The binder, an antibody Fv, covered a largely hydrophobic surface of a cupin type-2 domain-containing protein from Pseudomonadota, made up of an exposed strand, a short helix and the surrounding loops.

Target: MPGPGETSLAIYDFPPDTVMQNPTDVGQMIEELGGALPGLFECFEPDHPGMHTTPTIDYGILLQGELWLELDNGEQKLIRPGEIVIQRGTRHAWRNKSDQIARALFVMIGMKRD

Starting design: VH: QVQLQESGPGLVKPSETLSLTCTVSGGSLTNRLYFWGWIRQPPGKGLEWIGSIFNGEITFYNPSLKSRVTISVDTSKNQFSLKMNSMTAADTAVYYCAREPLQLIMGDGLYFSLYIDYWGQGTLVTVSS VL: QSALTQPPSVSGAPGQRVAISCTGSSANSGSALYVHWYQQLPRTAPKLLIYGGDLRASGVPDRFSGSQSGTSASLVITGLQPEDEADYFCQSFDNSNMAIVFGTGTKVTVL

Predicted starting complex, target first:
Amino acid sequence: MPGPGETSLAIYDFPPDTVMQNPTDVGQMIEELGGALPGLFECFEPDHPGMHTTPTIDYGILLQGELWLELDNGEQKLIRPGEIVIQRGTRHAWRNKSDQIARALFVMIGMKRD
Amino acid sequence: QVQLQESGPGLVKPSETLSLTCTVSGGSLTNRLYFWGWIRQPPGKGLEWIGSIFNGEITFYNPSLKSRVTISVDTSKNQFSLKMNSMTAADTAVYYCAREPLQLIMGDGLYFSLYIDYWGQGTLVTVSS
Amino acid sequence: QSALTQPPSVSGAPGQRVAISCTGSSANSGSALYVHWYQQLPRTAPKLLIYGGDLRASGVPDRFSGSQSGTSASLVITGLQPEDEADYFCQSFDNSNMAIVFGTGTKVTVL
């Protein structure tokens, strides 16, 4: 996680929801890479797959494909390439209901506690 | 752009240690976007991943080779190296060094993948008395 | 080591379409998530063709395409050219073992 006022930039791929994920337990591997990808995987909810909350302001830009943004109340919004989503510490998930890989860029800005 | 060059001996005697070096130009071995790895290919056969190193520190090895393989980095020379102990005729192969972009994947959790965007030219290592 | 399964060979005449399948080991029901593809011309190093299932590497002609379903991946070559005669390898990443896993390889012959 970026510290307060610090930034990070990453590109994530989102396979279709229907693609069988690697069924192996990735928890141990993610912990070993936690020093390389600090803090993000710990923000994912064990009881609601894909749902996460980060202490950041996130600027997300969909580069390819389509994604549905699922919000805390179950509301879902379709995001298309070129559209920008701003998340301010919100609880959310990304869903790929298409049959193509989606790709999005995220700029994350660390928030102060208070 | 990034270039990778293997160097080391082409002939190794049985039971000896192979030592290969990969010189990297156009990129940093501590860039957190990339792993750096070694792959081999016995003549006329398929590709076998040997191991990779991340950020000059974290190593991952093929389980079948792990007991005799060490990968290390010399950041001052921008080089990474392979040592493989107890060589046998079965280890005769072309050895490649590689740059491996880290690909982040999100779905019902967080995952990652590696692929190889740059390969070295390869160096043939023959194990023979 | 588990390997990704590919047909040993495929062939086609110039201008035709060939497809190469890539499936996981039998122990894992054959699923292949995020498959990458390499071309190896005779006596040369492998070269990245497709990454992330369907993204073409820089300089790769449009006649090469990748696709991925929930059970397998494919490399498709349309408009087959004599220079496409090569070995093709798929590759995935095993997150549980932190291991790069290659396919068994497919020789493409142009008739």

Numbering runs sequentially along each chain. Binder residues carry H: (heavy) or L: (light), and target residues have no prefix. All structures and binding outcomes were computed, and none was tested experimentally.

Initially, CDR-H3 lay against strand residues Y12 to F14 and reached helix residues L37, L40 and F41, while the light chain contacted V19, M20 and I101, among others. Each candidate was made from, and compared with, the best design so far, termed the reference.

## Candidate 1

The L:D54M variant's predicted grip on the target was tighter than before. The CDR-L2 aspartate had only grazed Q64, Q100 and I101, whereas methionine packed against the last two, and neighbouring L:L55 also gained contact with I101. A flexible, nonpolar side chain probably suited this isoleucine better than a carboxylate. Although H:R32 lost its hydrogen bond to the A36 backbone, this candidate became the reference.

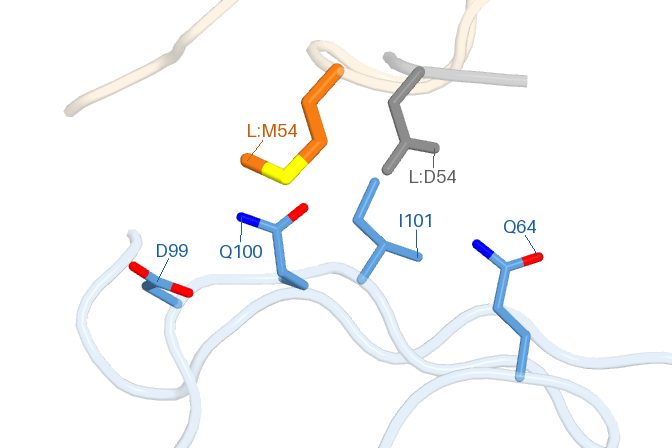
L:D54M beside Q64, Q100 and I101, with the old side chain gray, the new one orange and target residues blue. Only one of the repeated predictions is pictured each time, with dashes for its possible hydrogen bonds; the description keeps to bonds found in a majority of the models.

## Candidate 2

The variant carrying H:L104V and L:G52E was predicted to be a much weaker binder than the reference. In CDR-H3, H:L104 had packed against Y12 and formed a backbone hydrogen bond with D13; in CDR-L2, L:G52 had brushed I101. No reliable pose emerged. Either shortening the leucine or placing a charge near I101 could have been responsible.

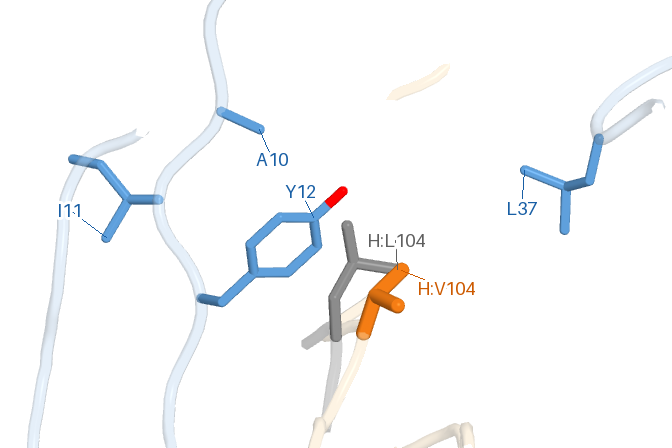
H:L104V with target residues A10, I11, Y12 and L37.

## Candidate 3

Predicted binding by the H:F54H, L:A32G and L:F93P variant trailed far behind the reference. H:F54 in CDR-H2 had rested on L33 and A36, a nonpolar patch presumably less suited to histidine. L:A32 in CDR-L1 had made no consistent contact, and L:F93 in CDR-L3 had scarcely reached M29, but glycine and proline can alter loop shape. The complex could not be modelled confidently, and the three effects were inseparable.

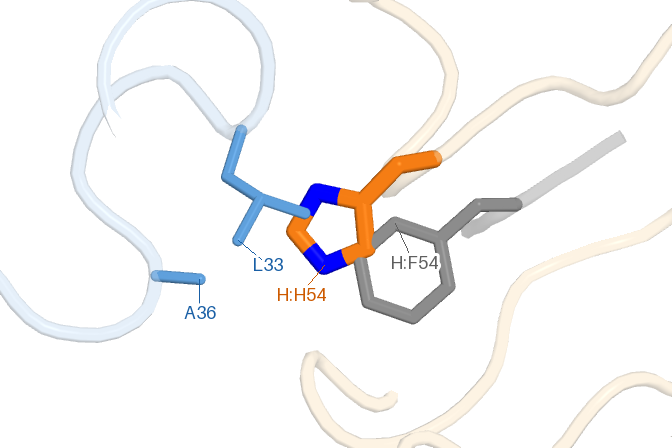
H:F54H next to target residues L33 and A36.

## Candidate 4

With H:G107D, the binder was expected to bind far less avidly. This CDR-H3 glycine had only skimmed F44 and G50, so lost contacts hardly explained why the variant had no dependable pose. The loop may have needed glycine's backbone freedom, or lacked room for a charged side chain.

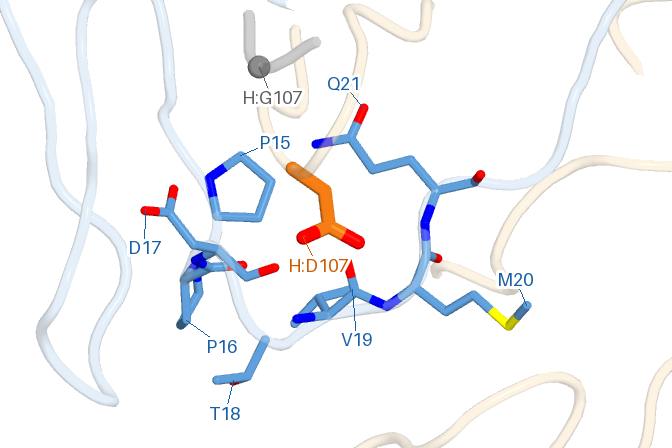
H:G107D, laid onto the earlier pose, with the target segment P15 to Q21.

## Candidate 5

H:Y111N was judged a large loss for predicted binding. The CDR-H3 tyrosine had made only marginal contact with Q21, N22 and T24, yet the asparagine variant could not be placed with confidence. The ring may have supported the shape of CDR-H3 in a way that a small polar group could not.

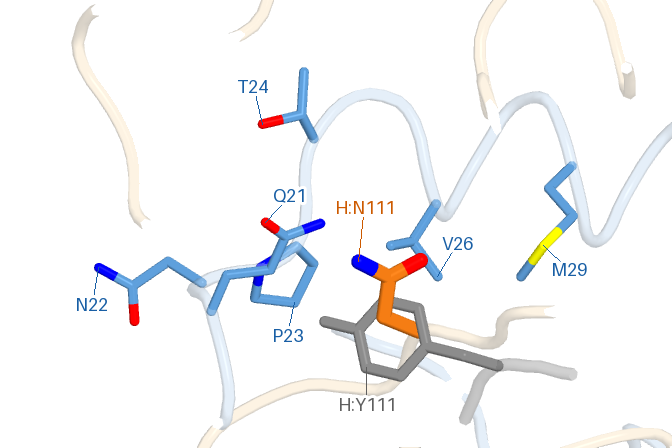
H:Y111N alongside target residues Q21 to T24, V26 and M29.

## Candidate 6

With H:F35H, H:L110F and L:Y34G, the modelled grip was much looser than before. H:F35 in CDR-H1 had grazed L33, H:L110 in CDR-H3 had packed against Y12 and L40, and L:Y34 in CDR-L1 had covered D13, P15 and I101. The variant's pose was uncertain. Phenylalanine may have crowded the hydrophobic site beside L40, and glycine removed an entire contacting ring, but neither effect was isolated.

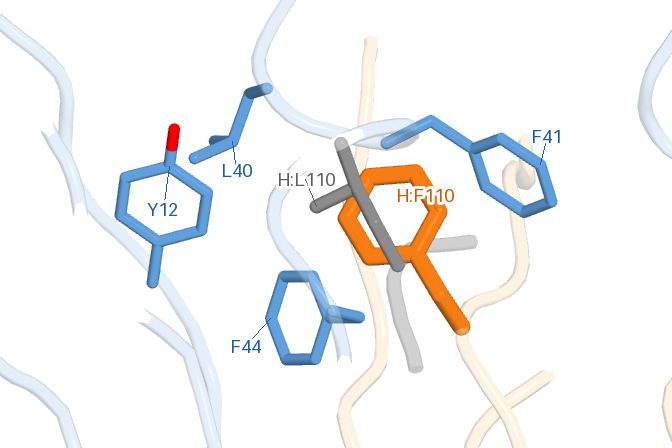
H:L110F, superimposed on the earlier pose, among Y12, L40, F41 and F44.

## Candidate 7

Built from the reference, the H:I58T, H:Y111D and L:M54V variant was by far the weaker binder in the prediction. H:I58 in CDR-H2 had lightly touched E32, H:Y111 had bordered Q21, N22 and T24, and L:M54 had packed against Q100 and I101. No convincing complex resulted. Removing the ring echoed candidate 5, though valine's shorter reach toward I101 may also have contributed.

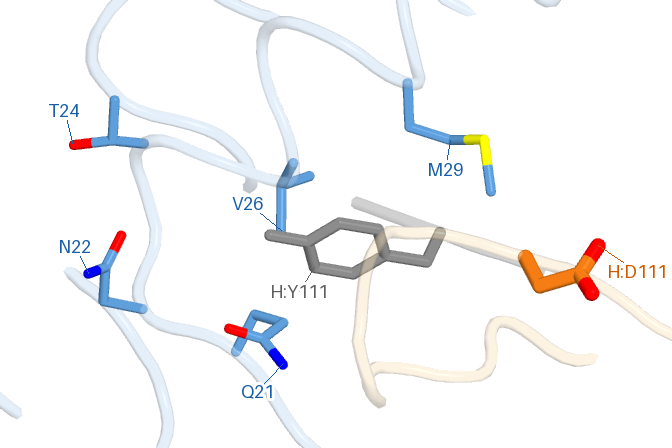
H:Y111D near target residues Q21, N22, T24, V26 and M29.

## Candidate 8

Computed binding by the H:M106L, H:D108Y and L:Y51M variant fell well short of the reference. In CDR-H3, H:M106 had nestled among Y12, F14 and F44, and H:D108 had lain against P49; their backbones had hydrogen-bonded to D13 and G50, respectively. Framework residue L:Y51 had just reached R103. The binding mode was unresolved. Branched leucine or bulky tyrosine could have displaced the loop from these backbone partners.

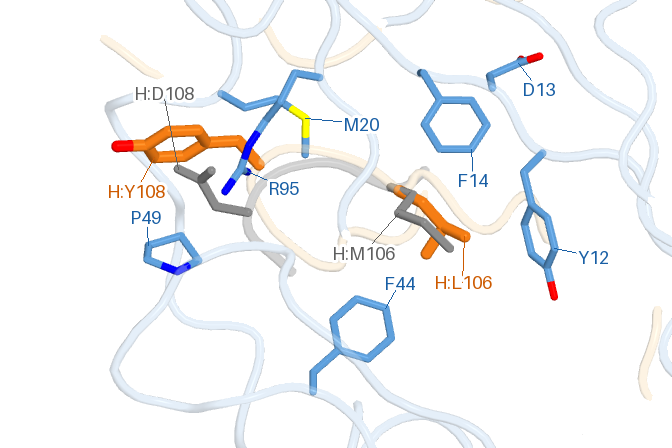
H:M106L and H:D108Y with Y12, D13, F14, F44, P49 and R95.

## Candidate 9

With H:L104I and H:G107Q, the binder was predicted to hold the target much less avidly. H:L104 had engaged Y12 and the D13 backbone, and H:G107 had skirted F44 and G50. The variant lacked a trustworthy pose. Replacing the glycine may have sufficed, as in candidate 4, although isoleucine also moved the side-chain branch closer to the paired backbone.

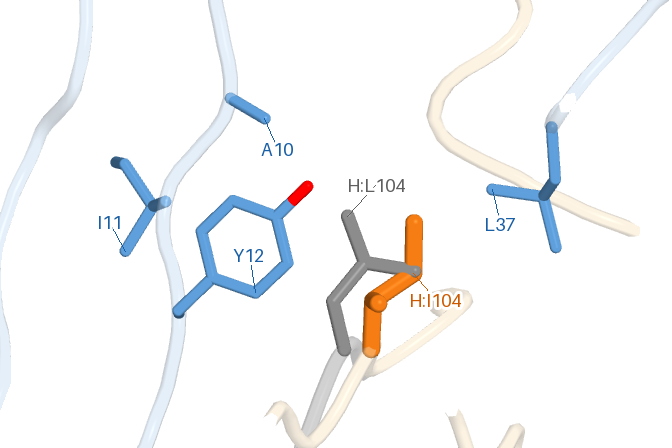
H:L104I, overlaid on the earlier pose, with A10, I11, Y12 and L37.

## Candidate 10

H:G109S with H:L110V counted as a gain for predicted binding. In CDR-H3, the glycine had grazed F44, and serine lightly touched F41 as well. Leucine had packed against Y12 and L40, whereas valine packed against L40 and F44; H:Y111 also settled against Q21. A compact hydrophobic residue may have seated the loop better beside the helix, but neither edit was tested alone. Both entered the new reference.

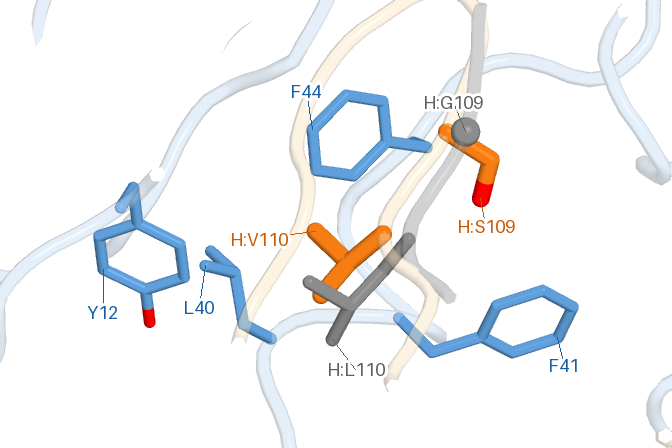
H:L110V and H:G109S with target residues Y12, L40, F41 and F44.

## Candidate 11

The L:M98N variant's predicted grip was about as tight as before. The CDR-L3 methionine had packed against Q28, M29 and L33, while asparagine instead hydrogen-bonded to the Q28 backbone. Heavy-chain contacts were gained with I30 and L33 and lost with M29, E32 and A36. These exchanges apparently balanced, and the reference was unchanged.

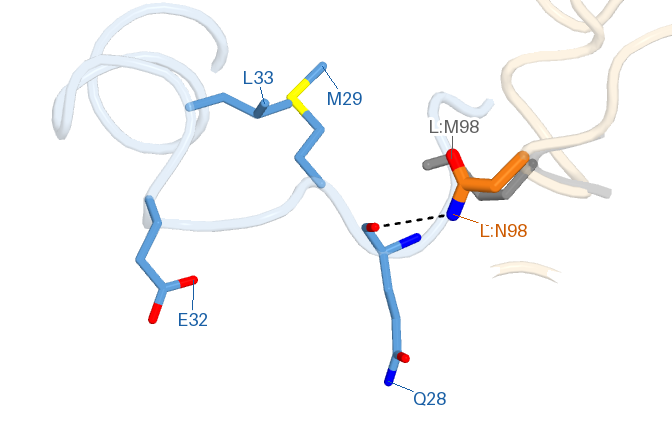
L:M98N beside target residues Q28, M29, E32 and L33.

## Candidate 12

The variant with H:L104V alone was computed to be a far weaker binder than the reference. Valine retained the Y12 packing and the D13 backbone bond, and added contact with L37. Elsewhere, contacts with I30 and E32 appeared, while H:Y111 and L:L33 lost their packing against Q21. These shifts did not readily explain so large a drop. Leucine's shape may have mattered, since valine, like isoleucine, branches next to the backbone.

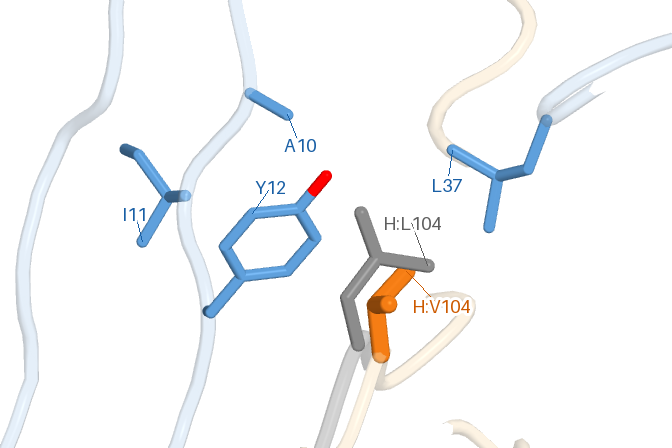
H:L104V shown against target residues A10, I11, Y12 and L37.

## Candidate 13

Predicted binding with H:R32F, H:Q103D and L:Y34F lagged far behind the reference. H:R32 in CDR-H1 had brushed A36, H:Q103 in CDR-H3 had hydrogen-bonded to D13, and L:Y34 had packed against P15 and I101. No pose was well supported. Aspartate facing D13 would replace a hydrogen bond with like-charge repulsion, a plausible but unisolated cause.

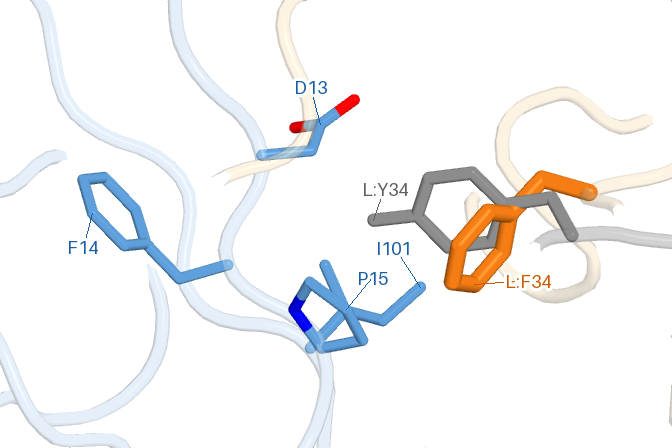
L:Y34F with target residues D13, F14, P15 and I101.

## Candidate 14

With H:F54S, L:Y34V and L:L55E, the binder was expected to bind much less avidly. H:F54 had covered A36, L:Y34 had covered P15 and I101, and L:L55 in CDR-L2 had packed against I101. The modelled placement was unreliable. Losing two rings and putting a charge beside I101 probably weakened nonpolar packing, though each edit's share was unknown.

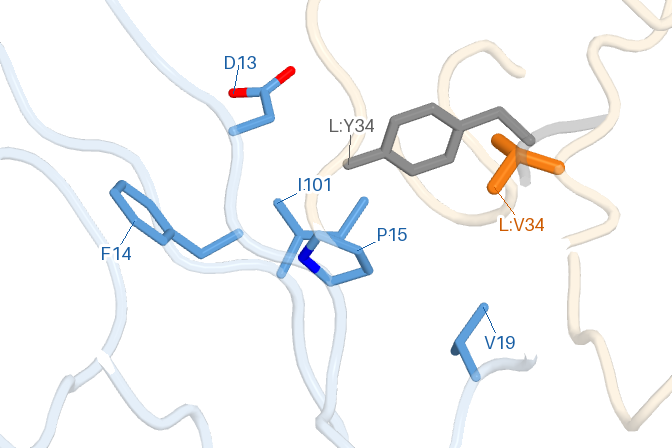
L:Y34V, placed on the earlier pose, near D13, P15, V19 and I101.

## Candidate 15

The combination of H:Y111F, L:S31G and L:M98N was rated an improvement in predicted binding. H:Y111 had packed against Q21, N22, P23 and V26; phenylalanine kept the ring and packed against the nonpolar M20 and P23. In CDR-L1, L:S31 had formed a backbone hydrogen bond to N22, whereas glycine only skimmed Q21 to P23. L:N98 again traded methionine's packing for a bond to the Q28 backbone.

Elsewhere, the H:S109 backbone bonded to N22 and H:V110 gained Y12 and L37, while some packing against Q21, E32 and A36 was lost. Because L:M98N alone had been neutral, the benefit probably involved one or both of the other edits. All three were retained.

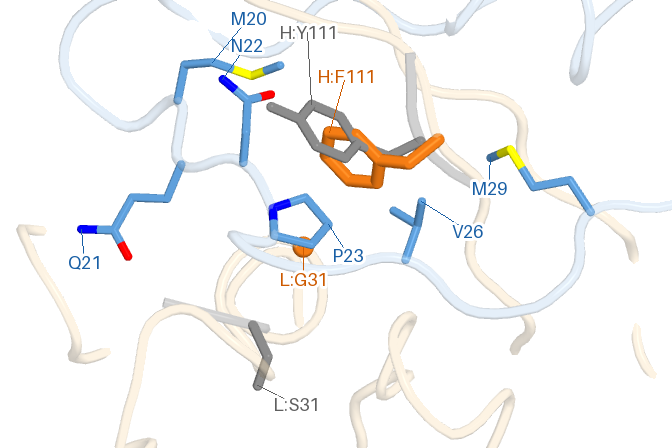
H:Y111F and L:S31G along target residues M20 to P23, V26 and M29.

## Final design and target preferences

Candidate 15 was the best design overall, carrying H:G109S, H:L110V, H:Y111F, L:S31G, L:D54M and L:M98N. Its interface was modelled confidently, and its predicted binding far exceeded that of the starting design.

Final design: VH: QVQLQESGPGLVKPSETLSLTCTVSGGSLTNRLYFWGWIRQPPGKGLEWIGSIFNGEITFYNPSLKSRVTISVDTSKNQFSLKMNSMTAADTAVYYCAREPLQLIMGDSVFFSLYIDYWGQGTLVTVSS VL: QSALTQPPSVSGAPGQRVAISCTGSSANSGGALYVHWYQQLPRTAPKLLIYGGMLRASGVPDRFSGSQSGTSASLVITGLQPEDEADYFCQSFDNSNNAIVFGTGTKVTVL

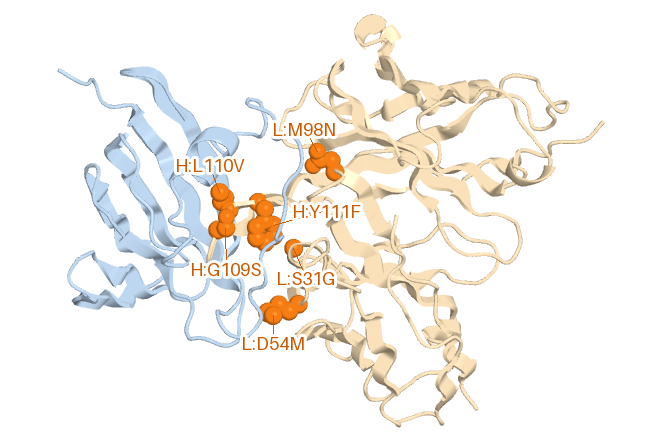
The whole final complex, with the target pale blue, the binder pale orange and side chains that differ from the start as orange spheres.

The predictions favored an interface centred on CDR-H3, with H:L104 and H:M106 hydrogen-bonding to the D13 backbone and packing against Y12. Single edits supported leucine at H:104, glycine at H:107, an aromatic ring at H:111, and methionine over aspartate at L:54, beside I101. Evidence from combined edits favored serine at H:109 with a compact hydrophobic residue at H:110, against L37, L40, F41 and F44.

The final model also featured H:Q103 hydrogen-bonded to D13, H:D108 in a salt bridge with R95, and L:Y34 on P15 and M20, although none was tested alone. L:98 accepted either methionine or asparagine.

The predictions argued against valine at H:104, aspartate at H:107 and small polar residues at H:111. More tentatively, they disfavored added bulk at H:110, loss of the L:34 tyrosine, and acidic side chains facing D13 or I101.